# Design review: a minibinder against a sugar phosphate isomerase

The target is a sugar phosphate isomerase from Actinomycetota, possibly one domain of the full protein.

Target sequence: MKLGISSFTFPWAIGGIEPDYPVAMSAFELLERAHNLKADVLQIADNLPIGGLAEAELLKLKAQAVSYGISIEIGTRGIKSENIENFLRIAQLLGSPILRVVIDSKGHEPTIPEIVQLLKPFEAKFKEANIKLAIENHDRLTCAEFNEIIDQVGSDWVGICLDTVNSLGAVEAPNTVIPALAPRAINVHLKDFEIVRTNGQMGFTVRGTALGEGRLDVAEVITAVGGTKREITAVIELWTPRQDSYEATVALENEWAEISVTNLRKSIGS

Starting minibinder, 82 residues: SPPGEYVFPIEQLRKKENRKFLLELLLEFNKNGKNEDFFADATPDEVKEFKEMLEEIISSMDDDTKKDFSDFLKKFEEYEKK

Predicted structure:
């Protein structure tokens, strides 16, 4: 199993969350963070827009990653054909073995038949490129619906990017999600969490922690995805809570990234 | 997705289709060992409704699962004495 960081490890430092906060970190700066943390993989996802970069800049980023011994993986949001085509091209240029995708995008929440219709035509292109599509479980769709999509599209070129908490949006907890999706996992997003009482009413609030500091059984996830037998990437994702300032928020995010890398490295090494 | 949280008001979790999810959250919450008052902002009617729902769900479960909720059920008894 390989240790990865992503653009969602540092969402505050990348920016685009608060109108008054900087939009600051480039793909090259994120690669420097991956290098300094001694990560094996950098996954660049949809919060760091690389879809419009010139080919020369993409190749420069690839060359720098190679010089560090870092493999690049690519993620995007949305399954419209133009977006899939562009990001498959970028994945080829960067040497990514996968294209990770979140199905839903702004103004587009397709039905299962529409998802199959949009994805099925890409089978030959992905197979020729030797790239697999990794569908991330996310908010709206259930585990059963993700498995149905893969059954219809083709499990030999499509798999799961298993996110440990995103299916809370579909009212499915990690103890349900991990067994249901791990058999098809080709990529893993490790997002750790705590459960607290909701402020001001009876209820539960689920919020992020540094990886290894919350309720997620990281060893169970590694076992469930066959991480001891496969070179699958485990990517750290952080839901660092906003602090009183941008500087304090990024400082906490950096602290959580260090803790999370240390804890994941121990879990992989055991 | 940007940093955030998931909020599950108890009224959402009362739906029959969400009962498995409710139990998973309760088990994880109970493991925290926190002495926070889960009922601090609840009305007496909300507490009664939650207790009735939990007892109904648990009544169909095995004895090991019922034990996992024993400490939480004791909190209802303490609250009802108020």
């Amino acid at each position: 199993m390989k240790l990865g960081i992503s653009s969602f490890t540092f969402p505050w430092a990348i920016g685009g969350i608060e109108p008054d906060y900087p939009v600051a970190m480039s793909a090259f700066e994120l690669l420097e963070r991956a290098h300094n943390l001694k990560a094996d993989v950098l996954q660049i996802a949809d919060n760091l827009p690389i879809g419009g970069l010139a080919e020369a800049e993409l190749l420069k980023l690839k060359a720098q990653a190679v010089s560090y011994g870092i493999s690049i993986e690519i993620g995007t949001r949305g399954i419209k054909s133009e977006n899939i085509e562009n990001f498959l091209r970028i994945a080829q240029l960067l040497g990514s073995p996968i294209l990770r995708v979140v199905i839903d995008s702004k103004g587009h929440e397709p039905t299962i038949p529409e998802i199959v219709q949009l994805l099925k035509p890409f089978e030959a292109k992905f197979k020729e490129a030797n790239i697999k599509l990794a569908i991330e479980n996310h908010d709206r769709l259930t585990c059963a619906e993700f498995n149905e999509i893969i059954d219809q599209v083709g499990s030999d070129w499509v798999g799961i990017c298993l996110d440990t908490v995103n299916s809370l949006g579909a009212v499915e907890a990690p103890n349900t999600v991990i067994p249901a999706l791990a058999p098809r996992a080709i990529n893993v997003h490790l997002k750790d969490f705590e459960i607290v009482r909701t402020n001001g009413q009876m209820g539960f609030t689920v919020r992020g922690t540094a990886l290894g500091e919350g309720r997620l059984d990281v060893a169970e996830v590694i076992t469930a995805v066959g991480g001891t037998k496969r070179e699958i990437t485990a990517v750290i994702e952080l839901w660092t809570p906003r602090q009183d300032s941008y500087e304090a928020t990024v400082a906490l995010e950096n602290e959580w990234a260090e803790i999370s890398v240390t804890n994941l490295r121990k879990s992989i090494g055991s | 997705s940007p940093p955030g949280e998931y909020v599950f008001p108890i009224e959402q979790l009362r739906k029959k289709e969400n009962r498995k999810f409710l139990l998973e959250l309760l088990l994880e919450f109970n493991k925290n060992g926190k002495n926070e008052d889960f009922f601090a902002d609840a009305t007496p009617d909300e507490v009664k409704e939650f207790k009735e729902m939990l007892e109904e769900i648990i009544s169909s479960m095995d004895d090991d699962t019922k034990k996992d909720f024993s400490d939480f059920l004791k909190k209802f008894e303490e609250y009802e004495k108020k």

The site centres on two target strands, E194–R197 and G203–R207, and the loop between them, which carries M202. Beside them lie a largely nonpolar patch from L168 to A173 and a region around H138, D139 and W239. Residues numbered above 82 belong to the target, and lower numbers belong to the binder unless marked otherwise.

The starting binder pairs a short strand with the target through backbone hydrogen bonds, Y6 to V206 and F8 to F204. Its second helix lies across V171, A173, I195 and F204, and the following loop meets R197 and M202.

Each mutant is made from the current lead, the best design so far. All structures and effects described here are computed, and none is measured by experiment.

## The binder's strand and its surroundings

As a result of Y6L, predicted affinity toward the target is neither clearly gained nor lost. Tyrosine hydrogen-bonds to D139 and the N166 backbone while resting against L168, G169 and W239. Leucine gives up those bonds and G169, but keeps L168, W239 and the backbone pairing with V206. What remains may be enough, or a new backbone bond from G4 to G208 may compensate. The swap is not carried forward.

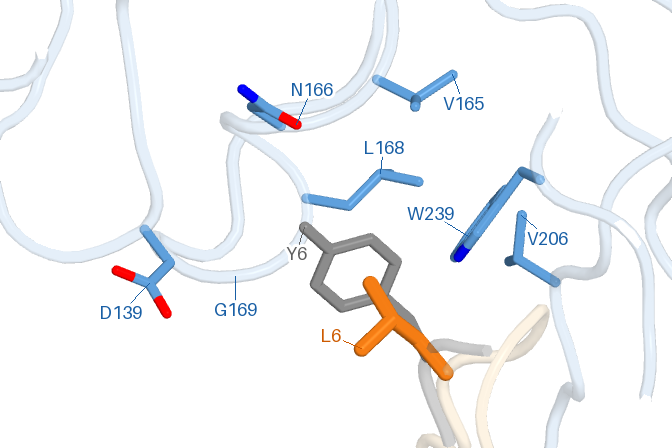
Y6L among target D139, N166, L168, V206 and W239, with the old side chain gray, the new one orange and target residues blue. These views use one predicted model apiece and draw its polar contacts as dashes; the text follows the consensus of the predictions, so the two can differ.

As for P2M/I10M/L22Q/D37G, the binder ends up binding far worse in the prediction. M10 still touches M202 but lacks isoleucine's backbone bond to it, and G37 loses the backbone bond to R197. Q22 gives up a marginal contact with F204, and the D41–R197 salt bridge disappears. A new backbone bond from M2 to W239 apparently cannot offset these losses, though no single swap can be blamed. The starting design remains the current lead.

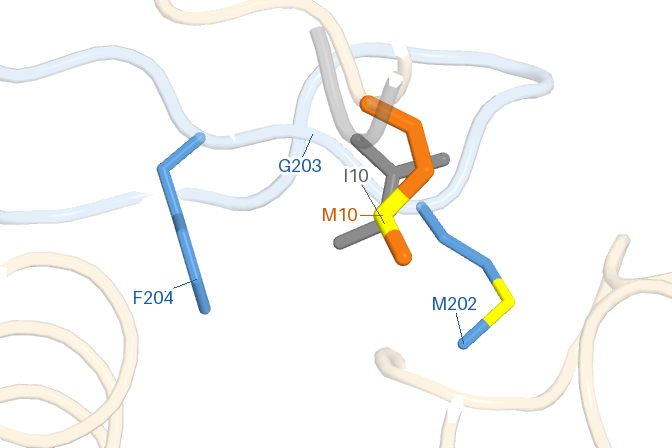
I10M beside target M202, G203 and F204.

## The second helix

S1A/L25M/L26H/D41E, when compared with the current lead, produces looser predicted binding. M25 reaches further than leucine, adding L168, A173 and I195 to its contact with F204. However, H26 leaves F204, A1 loses serine's hydrogen bond to H138, and E41 loses aspartate's salt bridge to R197 and bond to the G200 backbone. The lost contacts seem to outweigh the wider packing, and the mutant is dropped.

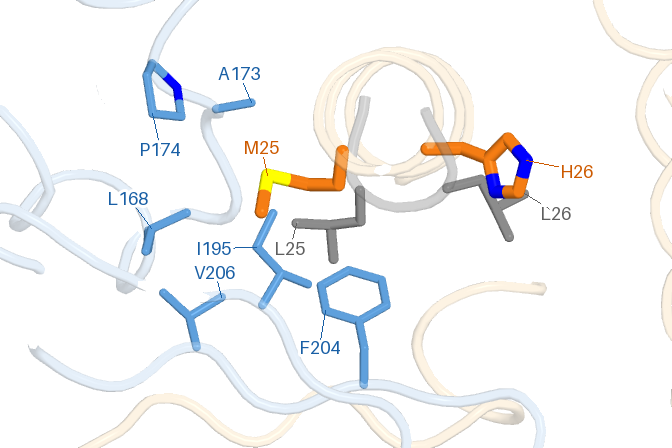
L25M/L26H with target L168, A173, I195 and F204.

If F21V is made, binding to the target is expected to improve greatly. Phenylalanine spreads over L168, V171, E172 and A173, whereas valine sits against V171 and A173. At the amino terminus, S1 gains backbone hydrogen bonds to E237 and W239 and packs against W239, while the L13–F204 contact and E24–T176 bond are lost. A compact side chain may suit this patch better than a ring and let the whole binder settle differently. This mutant becomes the current lead.

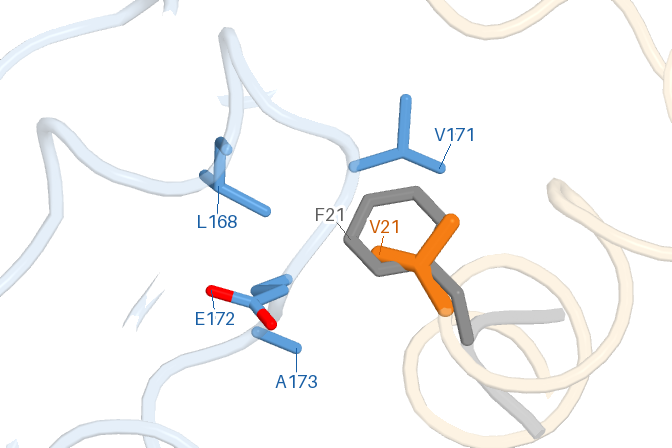
F21V facing target L168, V171, E172 and A173.

## The edges of the paired target strands

As a result of D37E, predicted affinity is lost. Both residues bond to R197 through their backbone and carry the same charge, so the direct contact does not explain the result. Nearby, E36 loses its bond to the R197 backbone and D41 its salt bridge, while I10 leaves F204. The longer side chain may shift the loop, and D37 is retained.

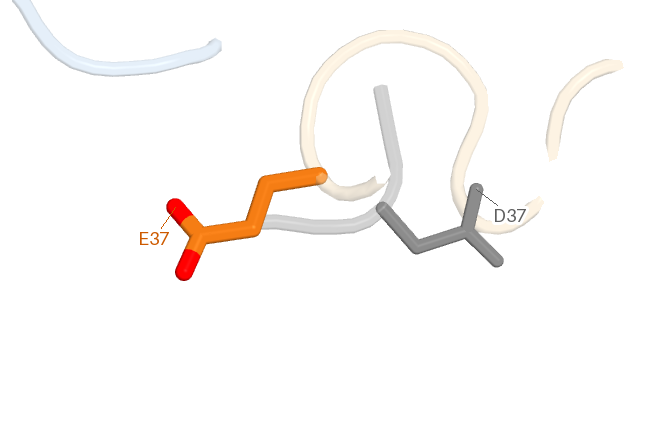
D37E, with no target residue close enough to be drawn.

With P2V/E5L/F8L/E36R, the modelled binder ends up binding far worse. V2 loses proline's backbone bond to W239, and S1 loses its bonds to H138, E237 and W239. L5 keeps glutamate's contacts with T205 and R207, while L8 stays paired with F204 but no longer reaches L168. R36 replaces a hydrogen bond to R197 with a positive charge close to that arginine, which is probably repulsive. The damage could come from several places, and none of the swaps is kept.

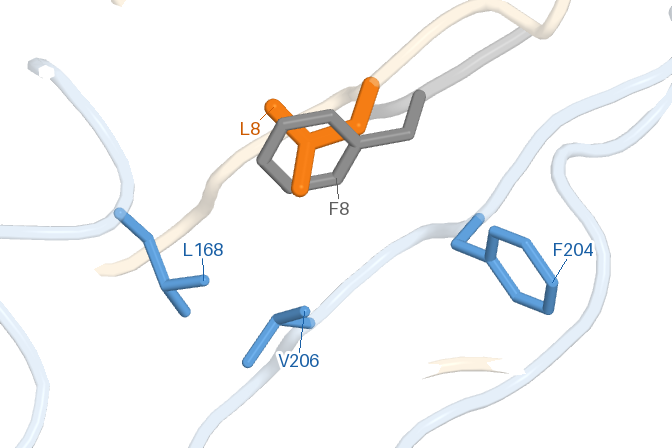
Binder swap F8L near target L168, F204 and V206.

## The surface around F204 and M202

Compared with the current lead, E11L/E24D/L26K/F38Q produces far looser predicted binding and is set aside. The mutant cannot be placed reliably on the target, so its contacts are unknown. In the current lead, E11 is peripheral, E24 hydrogen-bonds to N175, L26 touches F204, and F38 covers M202, G203 and F204. Putting charged or polar groups on that hydrophobic surface is a plausible cause, although shortening E24 could also matter.

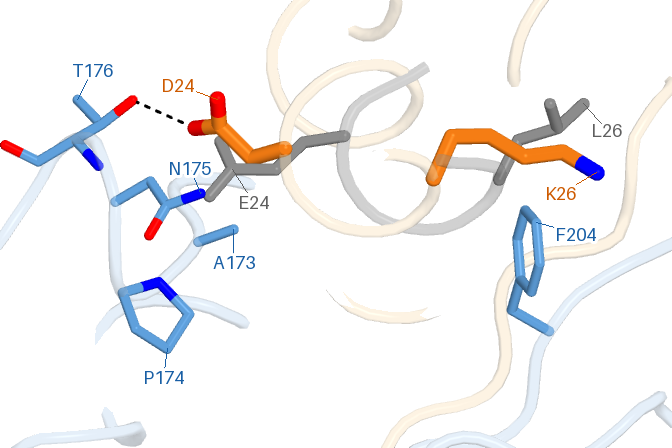
E24D/L26K with target A173, N175, T176 and F204.

If E46D is made, predicted binding is essentially untouched. Glutamate at this position in the third helix only grazes M202, and aspartate does the same. Shortening a side chain so little involved presumably costs little, and the current lead keeps E46.

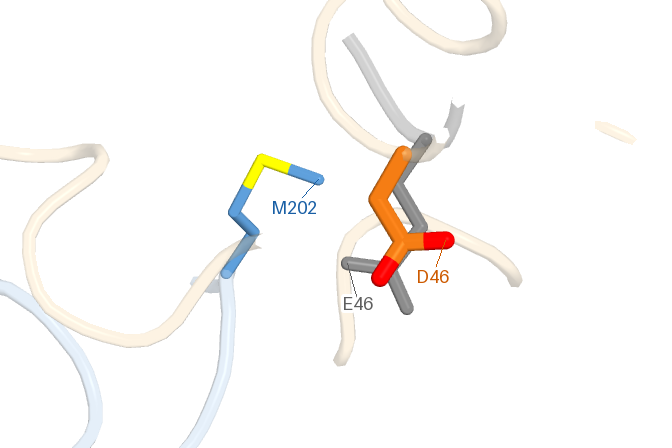
E46D near target M202.

As a result of F8L alone, computed affinity falls. The backbone bond to F204 survives, but leucine again misses L168, which the phenylalanine ring reaches. The I10–F204 contact and D41–R197 salt bridge also go. This suggests that position 8 supplies useful side-chain packing as well as strand pairing, and F8 stays.

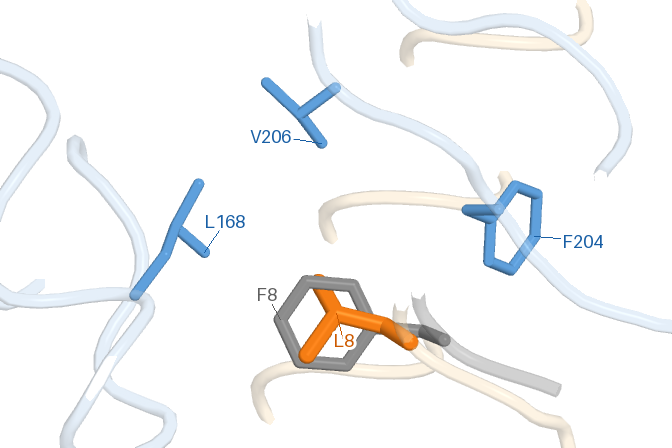
The single binder swap F8L with target L168, F204 and V206.

## The loop at R197 and its flanking helices

As for D37P, the binder is predicted to end up binding far worse. The backbone hydrogen bond to R197 dwindles to a glancing contact. Proline has no backbone amide hydrogen and restricts the chain's shape, either of which could disturb this loop. Together with D37E, the result suggests a local geometry that suits aspartate, which is retained.

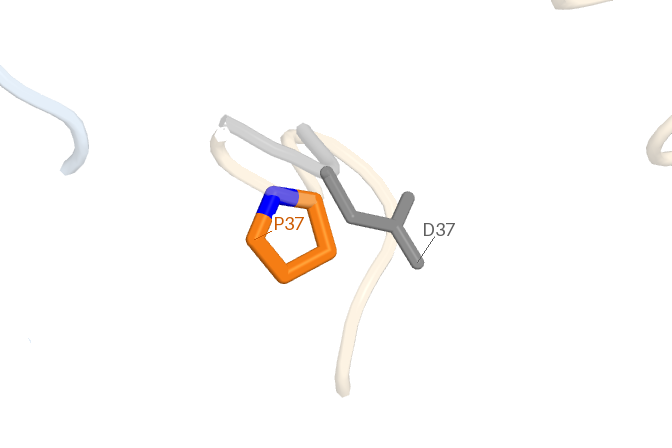
D37P, with no target residue near enough to appear.

E11D/F39H/A40M/E46I, set against the current lead, produces much looser computed binding and is discarded. No dependable bound arrangement emerges, so new contacts cannot explain the result. Of the original residues, only F39 packs firmly on the target, at M202. Its replacement by the more polar histidine is a reasonable suspect, but is not tested alone.

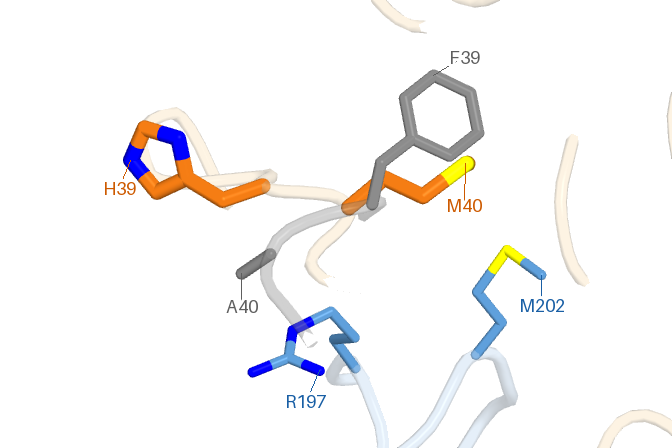
F39H/A40M near target R197 and M202, with the mutant laid onto the current lead's pose.

If P2I/E17D/L26Y/A40E is made, binding is expected to be compromised. I2 trades proline's backbone bond to W239 for packing against target I17, and D17 in the binder loses a faint contact with V171. Y26 stays on F204, and E40 gains a backbone bond to R197, which alanine hardly reaches. The loss of the I10–F204 contact and D41–R197 salt bridge may outweigh that gain. The current lead is unchanged.

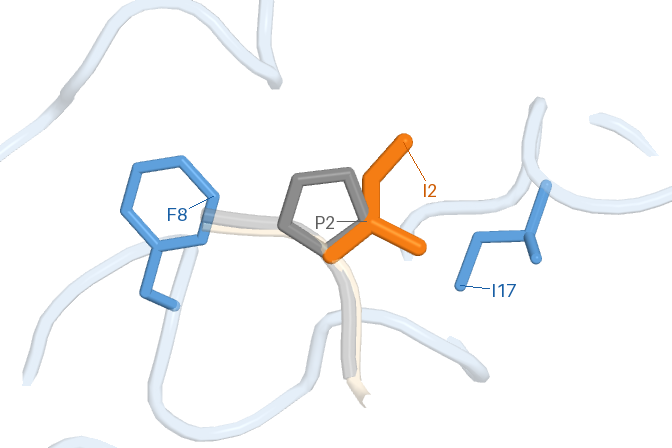
P2I beside the target's F8 and I17.

As a result of L22F/E36I/E46L/F50Q, a great deal of predicted affinity is lost. F22 stays on F204, L46 picks up Q201, and Q50 keeps contact with M202 while adding a bond to its backbone. I36, however, loses glutamate's bond to the R197 backbone, and the S1–W239, P9–Q201 and I10–F204 packing disappears. Removing the acid at 36 or making position 50 polar could each contribute. These swaps are not kept.

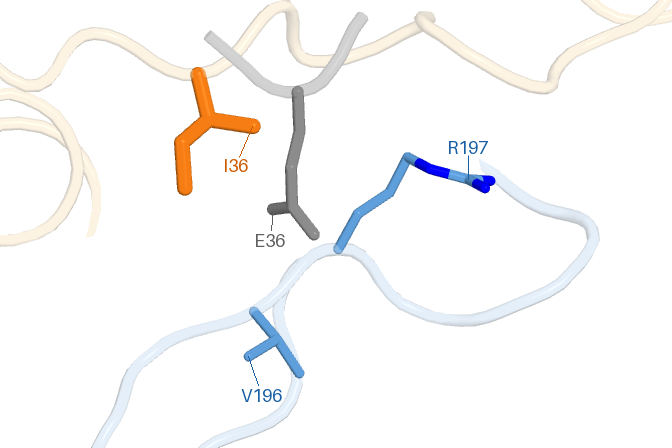
E36I next to target V196 and R197.

As for E11S/E28Q/F29Y/A40E, the binder ends up binding better in the prediction. E40 packs against R197 and forms a salt bridge with it, and E36 also gains packing there. Q28 stays on I195 and exchanges a salt bridge to R215 for a hydrogen bond, while K31 gains a backbone bond to R215. Y29 keeps I195, V196 and F204 but leaves R197, and S11 gives up only marginal contacts.

Extra negative charge beside R197 is an appealing explanation. However, A40E also appears in an earlier mutant that fares worse and lacks this bridge, so its value may depend on the accompanying swaps. All four are carried forward.

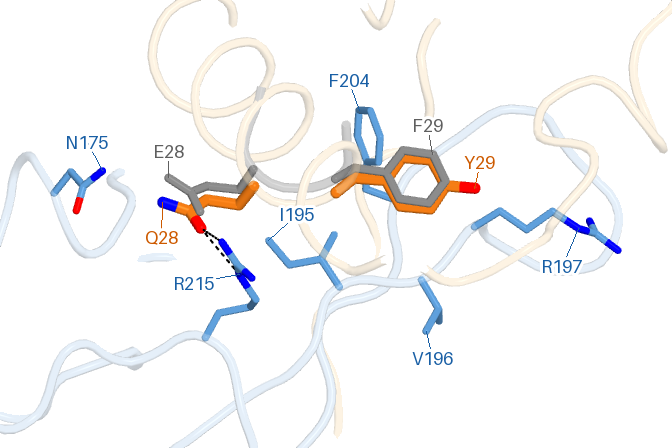
E28Q/F29Y with target I195, V196, R197, F204 and R215.

## The interface as a whole

The best design is E11S/F21V/E28Q/F29Y/A40E, which has a confidently modelled interface and is predicted to bind far better than the start.

Final sequence: SPPGEYVFPISQLRKKENRKVLLELLLQYNKNGKNEDFFEDATPDEVKEFKEMLEEIISSMDDDTKKDFSDFLKKFEEYEKK

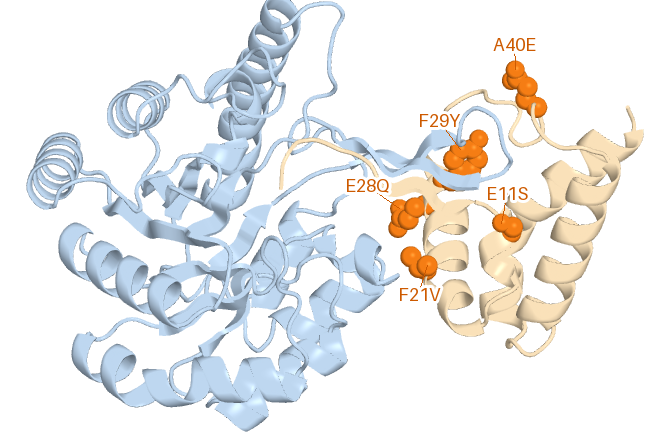
The final complex, with the target pale blue, the binder pale orange and side chains that differ from the start as orange spheres.

The predictions favor a binder whose positions 6, 8 and 10 pair through the backbone with V206, F204 and M202. Phenylalanine is preferred to leucine at 8, where it reaches L168, while position 6 accepts tyrosine or leucine. At 21, facing V171 and A173, compact valine is strongly favored over phenylalanine. Position 37 does best as aspartate, whereas 46 tolerates either acid.

On the less direct evidence of combined swaps, the predictions also favor hydrophobic cover for F204 and M202 from I10, L22, L25, L26, F38, F39 and F50. They favor acids at 36, 40 and 41 around R197, and S1 and P2 left in place by H138 and W239. The changes they argue against are polar or charged residues in the hydrophobic cover, positive charge beside R197, proline at 37, and swaps that disrupt the D41–R197 salt bridge.